# Mutating an antibody Fv against a Rhodospirillales aromatic compounds catabolism protein

The binder covers a patch of beta strands and neighbouring loops, where hydrophobic and charged side chains lie side by side. The target is an aromatic compounds catabolism protein from Rhodospirillales, or possibly one domain of it.

Target sequence: MSSSDEPIDVADLVGFSAHLDLHLVEWSENFARMEVKVRGIHLNRSGIVHGGLYATLLDAAAGYTGVWTPPGADPKRAITLSLTTNYLGKTAAGKVICTSRCIGGGRSIFYAEGSVHDDQGQLLATGQSTHRIRTTWVPPAAEEASS

Starting Fv: VH: QVQLQQSGAELVKPGASVKLSCKASGYDFTFSPDYWVKQRPGQGLEWIGEIDPLRGNTNFNEKFKSKATLTVDKSSSTAYMQLSSLTSEDSAVYYCTRFFIGYYWGQGTLVTVSA VL: DIQMTQSPASLSVSVGETVTITCRASENIRNLVAWYQQKQGKSPQLLVYAAKRLDDGVPSRFSGSGSGTQYSLKINSLQSEDFGSYYCQHGVHKPGTFGGGTKLEIK

Co-folded model of the target and the binder:
């Protein structure tokens, strides 16, 4: 019934990002948009969104921007080498939206810049990052033969 | 609150050009691409093209590449689409949208091409 | 370009019925699928994004499903305000093509 045995698509989020309920909602050449609906798990002790959530969005969205491939092409992955983030606003509810753009690079390294807004248009954070492309990555296999 | 305000209806002759506008407010104009959708009367939606207001790069549906020109004016937070060499096939409502999946839509601009 | 084949093209149904609209993509579109509702004379409005996520304010009688190349929009217990046209769109490549649409008429 549940199909945990299906191959994981490169656009599917797993692990940390999935636990935070992040979603890739737009992905094309040099561009990615990710969103999250704010829940209690995203808040700090003061009841506002934790700055780490913004950094996670900036990191994850940026990673997609340099590794987009047409449907059917072999997948690529990115590893973040650095991320610099500025925190510029705060929110406690609603959607938090990150857009990121690949702004340059070469065969194995790319650079991205991104920003995070709430669903009312308020700027929450910005970031710039550097990434390494991994073309030999194999997606995690579905767990069906462990042990 | 994000709003997209489109320019008013146009009645134009075949062979002419028209320039449509889409003014964004309540949002950082450079946050996401602006893109355009065509809908002829009683017909479905066709994706025309997009422009990234931060970088100025464009992508087009090949069908519209020679028909439409996209520009932006960052100082007025306005995206523009110019349609050239108009024919009756260009009579339609044209929508602008922000975010590729179209979370925010303008009200549409009716273009009527009539001799 | 990725072709989006939407069916049915039109459907006449009664209030209270359950409706399913399907959209088949010519290639894997990685769950980057949106569904829109368009009322006569109005702009399209987003219902579902990322294949399964309801936009804010969309009634829970709407749901999206699917993966790979096959996607569906389901309306449980149809209401009179649900008539209009419905469109799918992919977000995985440019141009982001739409399905041909489904006109839902209340009968």
């Amino acid at each position: 019934m549940s199909s945990s045995d299906e191959p994981i698509d490169v656009a599917d989020l797993v692990g940390f990002s999935a636990h935070l309920d992040l979603h890739l909602v737009e992905w094309s050449e040099n561009f990615a948009r990710m969103e999250v609906k704010v829940r209690g798990i995203h808040l700090n002790r003061s009841g506002i969104v934790h700055g780490g959530l913004y950094a996670t969005l900036l990191d994850a969205a940026a990673g997609y921007t340099g590794v987009w491939t047409p449907p059917g092409a072999d997948p690529k992955r990115a590893i973040t080498l650095s991320l610099t983030t500025n925190y510029l606003g705060k929110t406690a509810a609603g959607k938090v939206i990150c857009t990121s753009r690949c702004i340059g690079g070469g065969r194995s390294i790319f650079y991205a810049e991104g920003s995070v807004h709430d669903d009312q248009g308020q700027l929450l954070a910005t970031g710039q990052s550097t990434h390494r492309i991994r073309t030999t990555w194999v997606p995690p296999a579905a767990e069906e033969a462990s042990s | 609150q994000v709003q997209l305000q489109q320019s008013g209806a146009e009645l134009v002759k075949p062979g002419a050009s028209v320039k449509l506008s889409c003014k964004a407010s309540g949002y950082d104009f450079t946050f996401s691409p602006d893109y355009w959708v065509k809908q002829r009367p009683g017909q479905g939606l066709e994706w025309i093209g997009e422009i990234d207001p931060l970088r100025g790069n464009t992508n087009f549906n090949e069908k519209f590449k020679s028909k439409a020109t996209l520009t932006v004016d960052k100082s007025s937070s306005t995206a523009y689409m110019q349609l050239s060499s108009l024919t009756s096939e260009d009579s339609a409502v044209y929508y602008c949208t922000r975010f590729f999946i179209g979370y925010y839509w303008g009200q549409g601009t009716l273009v009527t091409v009539s001799a | 370009d990725i072709q989006m084949t939407q069916s049915p093209a039109s459907l006449s149904v009664s209030v209270g019925e359950t409706v399913t609209i399907t959209c088949r993509a010519s290639e894997n579109i990685r769950n980057l699928v949106a569904w829109y509702q368009q009322k006569q004379g109005k702009s399209p409005q987003l219902l579902v994004y990322a294949a399964k996520r309801l936009d804010d304010g969309v009634p829970s009688r709407f749901s999206g499903s699917g993966s790979g190349t096959q996607y569906s929009l389901k309306i449980n217990s149809l209401q009179s305000e649900d008539f209009g046209s419905y469109y799918c769109q992919h977000g995985v490549h440019k141009p982001g093509t739409f399905g041909g649409g489904t006109k839902l008429e209340i009968k």

Numbering runs sequentially along each chain rather than following an antibody scheme. All structures and binding effects here are computed, and only experiments could confirm them. Each round mutates the template, the best design so far.

## Round 1

Heavy-chain Phe31 to Leu alters a ring lying against target Ile97, Thr99, Ser115 and His117. Light-chain Asp55 to Arg removes a salt bridge to target Lys95.

The variant is predicted to bind more weakly. No reliable pose emerges, but reduced packing or repulsion from Lys95 could be responsible.

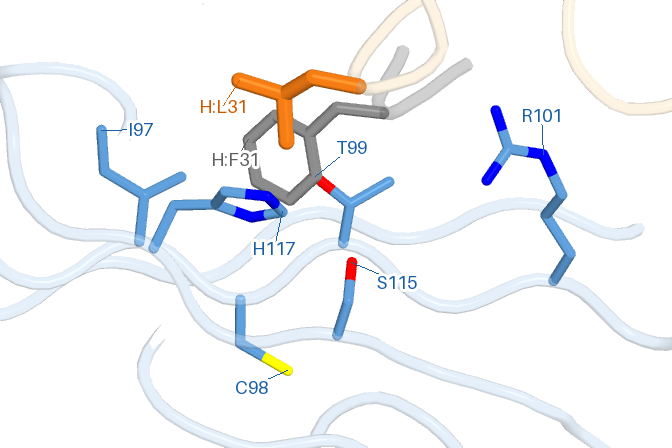
Heavy-chain Phe31 to Leu near target Ile97, Thr99 and His117, with the old side chain gray, the new one orange and target residues blue. Each close-up shows one of several predicted models, with close polar atoms joined by dashes; the text counts only contacts that most of the models share.

## Round 2

The mutations are heavy-chain Tyr27 to His, light-chain Asn28 to His and light-chain Arg30 to Lys. Tyr27 grazes target Gly121, and Asn28 hydrogen-bonds to target Asp9. Arg30 contacts target Asp9, Ala11, Trp27 and the Thr69 backbone.

Predicted binding is much weaker. With the placement uncertain, the cause remains open.

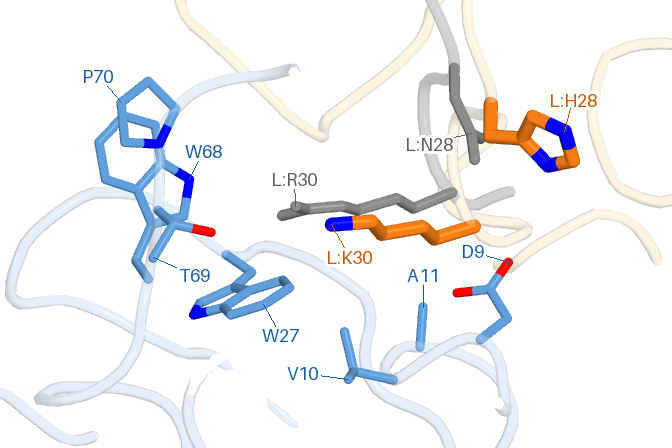
Light-chain Arg30 to Lys and Asn28 to His near target Asp9, Ala11 and Trp27.

## Round 3

Heavy-chain Ser32 to Tyr enlarges a residue just reaching target Arg101. Heavy-chain Phe100 to Gly strips the side chain from one that leans on target Glu26 and bonds to it through the backbone.

This pair is predicted to bind far more weakly and yields no dependable pose. Glycine may loosen the loop, or tyrosine may crowd its neighbours.

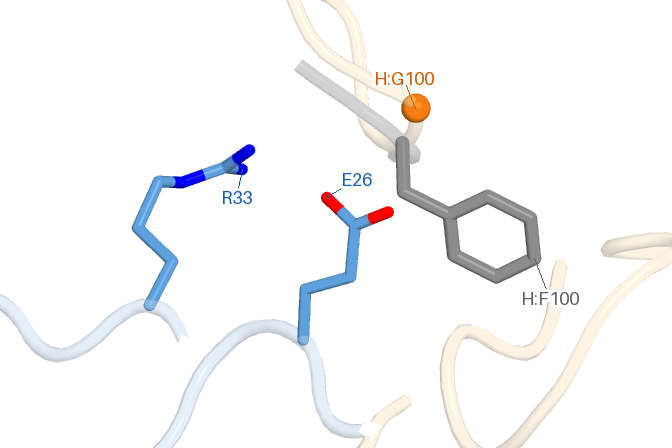
Heavy-chain Phe100 to Gly beside target Glu26 and Arg33.

## Round 4

Heavy-chain Phe31 to Ser changes the ring over target Ile97 and His117, while heavy-chain Ser32 to Glu adds a charge near target Arg101.

The model predicts much weaker binding, without settling on a pose. Any attraction to Arg101 apparently fails to make up for the missing ring.

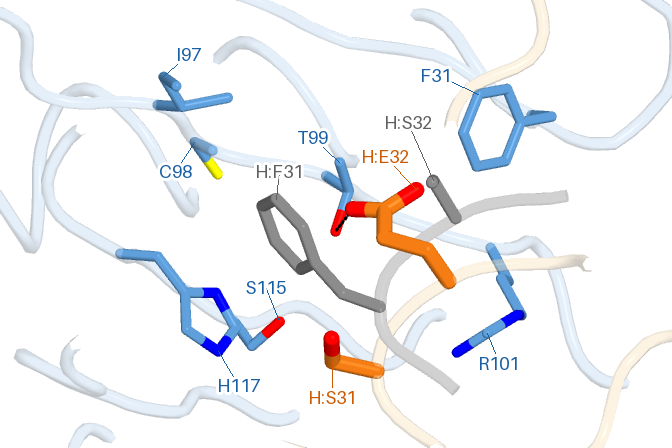
Heavy-chain Phe31 to Ser and Ser32 to Glu near target Ile97, Arg101 and His117.

## Round 5

Heavy-chain Pro33 to Gly replaces a contact with the target's Phe31. Light-chain Leu32 to Met replaces one with target Val25 and Trp27.

The result is predicted to bind far more weakly, and its position is unresolved. Both replacements are more flexible, which may make these hydrophobic contacts costlier to form.

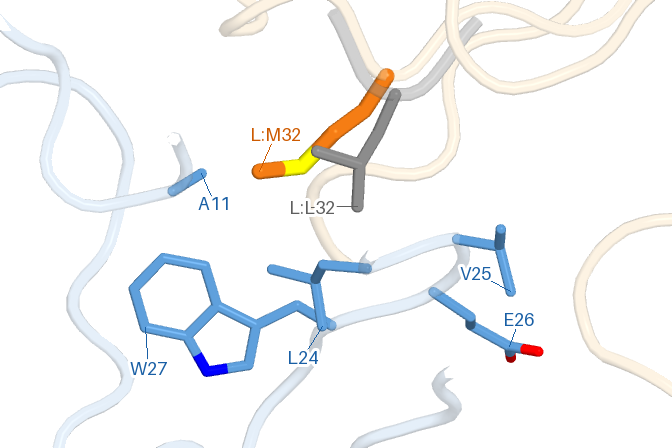
Light-chain Leu32 to Met near target Val25 and Trp27, with the variant laid onto the earlier pose.

## Round 6

Heavy-chain Phe31 to Val and light-chain Leu32 to Gly shrink the residues on target Ile97 and Val25, respectively. Heavy-chain Tyr103 to Pro removes a hydrogen bond to target Glu35.

Much weaker binding is predicted. No trustworthy pose results, plausibly because so much packing is removed at once.

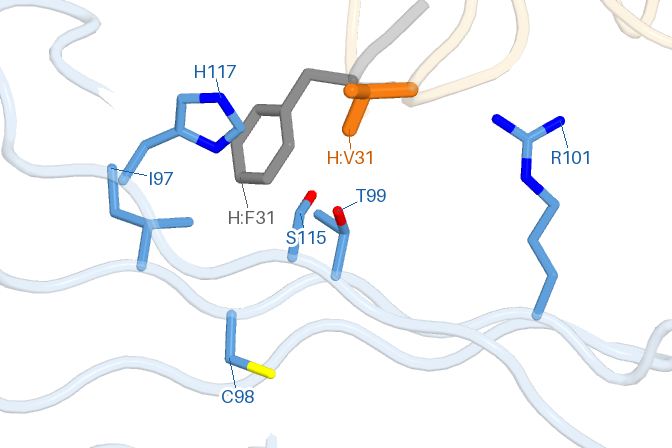
Heavy-chain Phe31 to Val near target Ile97, Thr99 and His117.

## Round 7

Heavy-chain Pro33 to Asn puts a polar group by the target's Phe31. Light-chain Arg30 to Val shortens the residue spanning target Asp9, Trp27 and Thr69.

This design is predicted to bind much more weakly, with no clear pose. Losing proline's rigidity may contribute.

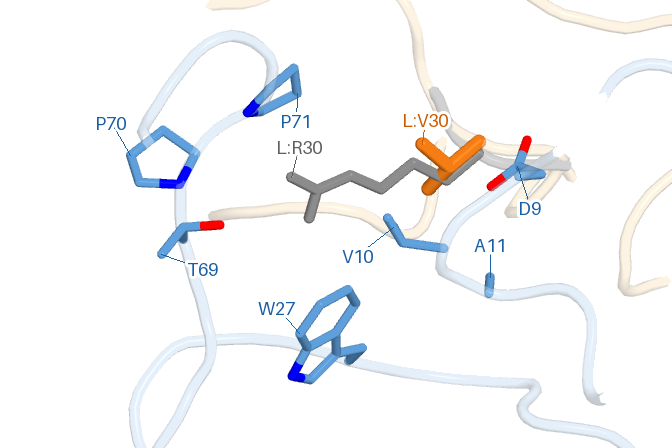
Light-chain Arg30 to Val near target Asp9, Trp27 and Thr69.

## Round 8

Heavy-chain Asp28 to Ser trims a residue resting on target His117. Light-chain Asn31 to Lys lengthens one that brushes target Asp12.

The pair is predicted to bind more tightly and becomes the template. Lys31 forms a salt bridge with target Glu6, while Ser28 only skims His117. Heavy-chain Phe31 loses its backbone bond to target Arg101, and light-chain Leu32 leaves target Trp27. A positive charge probably suits this acidic stretch, though neither mutation is tested alone.

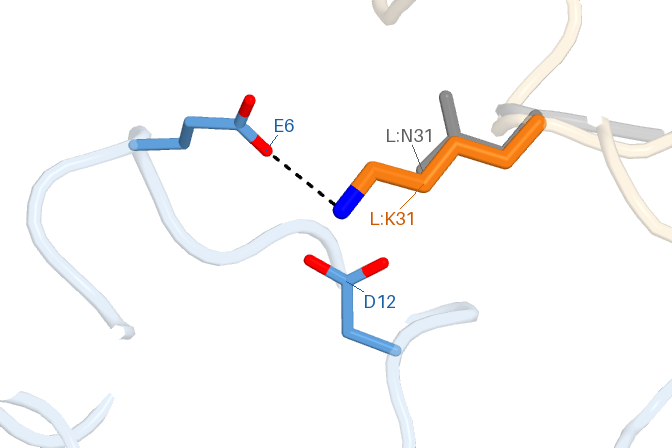
Light-chain Asn31 to Lys near target Glu6 and Asp12.

## Round 9

Heavy-chain Phe100 to Leu alters the contact with target Glu26. Light-chain Arg30 to Asn replaces a residue now salt-bridged to target Asp9 and touching Ala11, Trp27 and Thr69.

Predicted binding tightens, and both mutations carry forward. Leu100 keeps the backbone bond to Glu26, but Asn30 makes only glancing contacts. Elsewhere, heavy-chain Ile101 gains packing against target Val25, light-chain Ile2 against target Pro71, and light-chain Leu32 against target Trp27. The smaller side chains may let their neighbours settle closer.

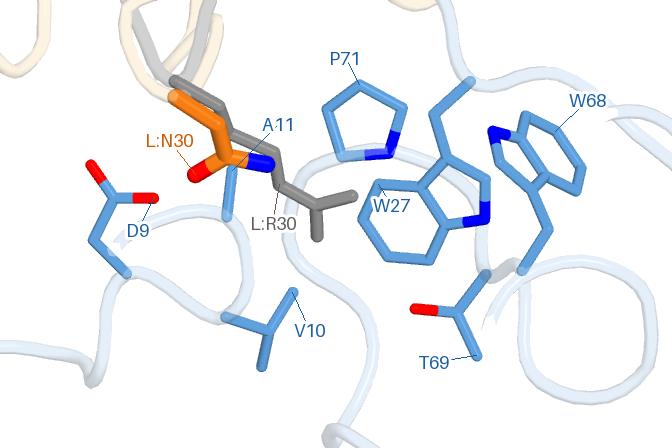
Light-chain Arg30 to Asn near target Asp9, Ala11 and Trp27.

## Round 10

Heavy-chain Phe99 to Arg changes a ring lying on target Arg33. Heavy-chain Ile101 to Ser changes a residue covering target Val25, with backbone bonds to target Glu26 and Arg33.

The variant is predicted to bind more weakly. Arg99 makes a backbone bond to Arg33, while Ser101 instead contacts target Lys95, Ile97 and Asp119. Heavy-chain Leu100 loses its bond to Glu26, and heavy-chain Phe31 its bond to target Thr99. The rearranged loop seems to give up more than it gains.

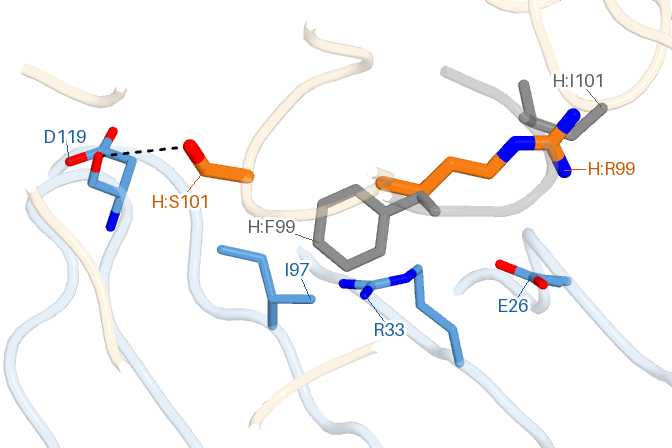
Heavy-chain Ile101 to Ser and Phe99 to Arg near target Glu26, Arg33 and Asp119, with the old binder laid onto the new pose.

## Round 11

Heavy-chain Tyr35 to Asp affects a residue without lasting target contact. Heavy-chain Ile101 to Leu reshapes the one against target Val25, Glu26 and Arg33.

Far weaker binding is predicted. Leu101 only grazes those partners, losing the backbone bonds, and Asp35 makes no steady contact. Isoleucine's branching may matter, or Tyr35 may support the loop from within.

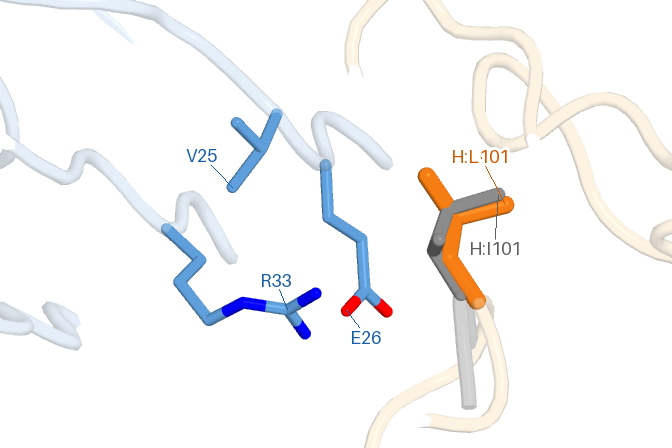
Heavy-chain Ile101 to Leu beside target Val25, Glu26 and Arg33.

## Round 12

Light-chain Gly91 to Leu adds bulk where the backbone pairs with target Trp27. Light-chain His93 to Gly removes a ring touching target Trp68.

The combination is predicted to bind much more weakly. Both new residues make backbone bonds with Trp27, and Leu91 presses on target Glu26. However, heavy-chain Phe31, Leu100 and Ile101 lose backbone bonds, and heavy-chain Glu50 comes near the like-charged Glu26. Leucine may be displacing the heavy-chain loops.

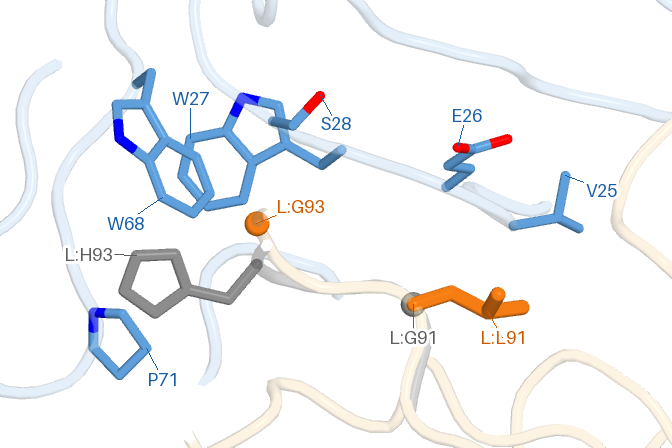
Light-chain Gly91 to Leu and His93 to Gly near target Glu26, Trp27 and Trp68.

## Round 13

Heavy-chain Phe31 to Tyr extends the ring on target Ile97, Thr99 and His117. Light-chain Val92 to Phe and His93 to Gly change residues that contact target Trp68 by backbone bond and packing, respectively.

This trio is predicted to bind more tightly and becomes the template. Tyr31 retains the backbone bond to Thr99 and lies against target Ser115, His117 and Leu123. Phe92 meets target Trp27, Trp68 and Pro71, while Gly93 pairs with the Trp27 backbone. Heavy-chain Arg55 gains a salt bridge to target Glu113, although light-chain Lys94 loses its bond to target Ser28.

The aromatic packing plausibly helps, but credit cannot be divided. Gly93 appears in both this round and the previous one, which points suspicion there toward Leu91.

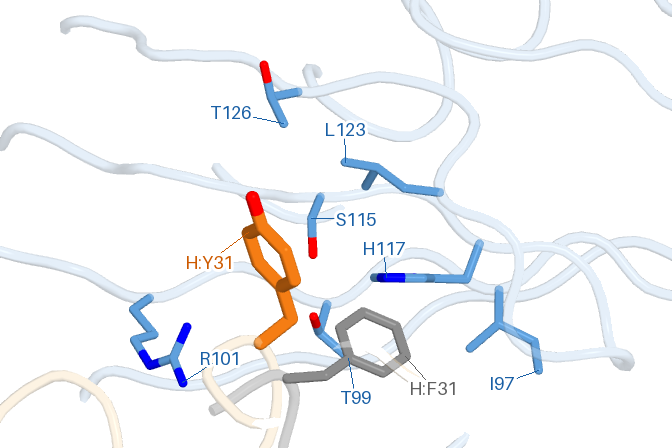
Heavy-chain Phe31 to Tyr near target Ser115, His117 and Leu123.

## Round 14

Heavy-chain Pro33 to Asp puts a charge beside the target's Phe31. Light-chain Lys52 to Ser changes a residue with no persistent target contact.

Predicted binding is far weaker. Asp33 forms a salt bridge with target Arg101 and Ser52 stays out of contact, but the pose shifts, breaking the backbone bonds of heavy-chain Thr30 and Tyr31. Proline probably holds this loop in shape.

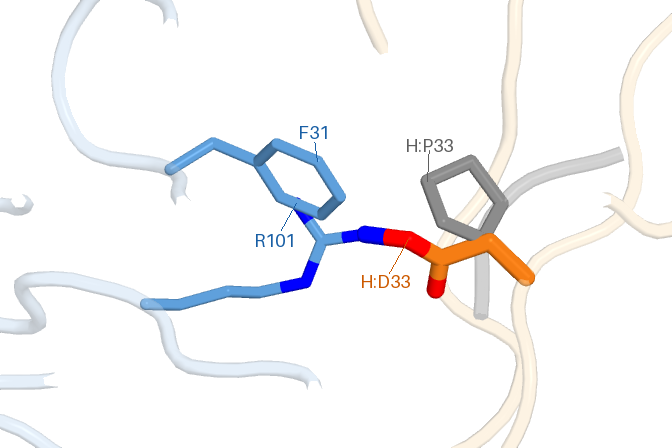
Heavy-chain Pro33 to Asp near target Phe31 and Arg101.

## Round 15

The mutations are heavy-chain Ser28 to Thr, light-chain Leu32 to Gln and light-chain Ala50 to Pro. Ser28 skims target His117 and Gly121, Leu32 lies along target Leu24 through Trp27, and Ala50 brushes target His23 and Leu24.

The variant is predicted to bind much more weakly, and cannot be placed reliably. Glutamine may suit the hydrophobic patch poorly, or proline may distort its loop.

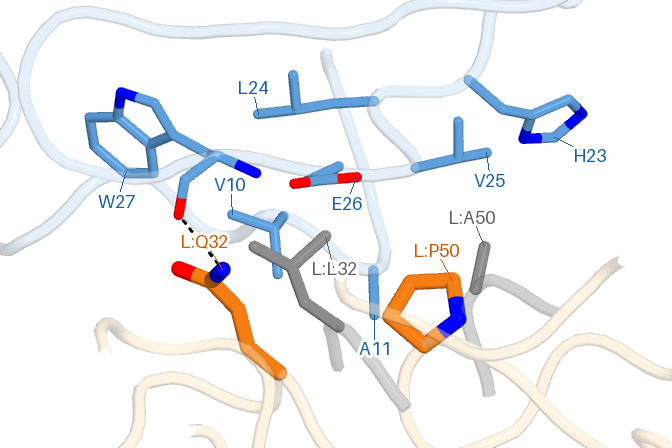
Light-chain Leu32 to Gln and Ala50 to Pro near target His23, Val25 and Trp27.

## The resulting design

The best design is the round 13 template, which includes the mutations from rounds 8 and 9. It is predicted to bind far more tightly than the starting Fv, with a well-defined modelled interface.

Final Fv: VH: QVQLQQSGAELVKPGASVKLSCKASGYSFTYSPDYWVKQRPGQGLEWIGEIDPLRGNTNFNEKFKSKATLTVDKSSSTAYMQLSSLTSEDSAVYYCTRFLIGYYWGQGTLVTVSA VL: DIQMTQSPASLSVSVGETVTITCRASENINKLVAWYQQKQGKSPQLLVYAAKRLDDGVPSRFSGSGSGTQYSLKINSLQSEDFGSYYCQHGFGKPGTFGGGTKLEIK

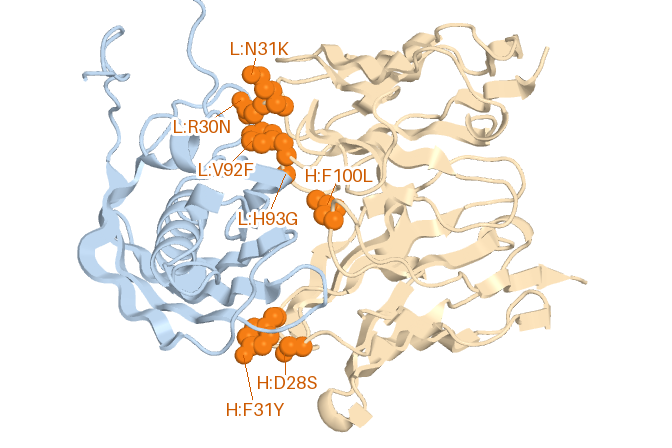
The final complex, with the target pale blue, the binder pale orange and side chains that differ from the start as orange spheres.

## What this target wants

The predictions favor aromatic rings at heavy-chain 31, near target His117, and light-chain 92, near target Trp68 and Pro71. They also favor hydrophobic contacts from heavy-chain Pro33, Phe99 and Ile101 and light-chain Leu32. Backbone bonds appear central: heavy-chain Leu100 and Ile101 engage target Glu26, while light-chain Gly91 and Gly93 engage target Trp27.

Around this core, the models favor complementary charges. Heavy-chain Asp52 and Arg55 pair with target Arg101 and Glu113. Light-chain Lys31, Arg53 and Asp55 pair with target Asp12 (Glu6 in round 8), Asp21 and Lys95.

Because mutations always come in groups, the warnings are inferences. The predictions argue against losing the ring at heavy-chain 31, replacing heavy-chain Pro33, heavy-chain Ile101 or light-chain Leu32, and adding bulk at light-chain 91. A new salt bridge seems a poor trade when it costs backbone bonds across several residues.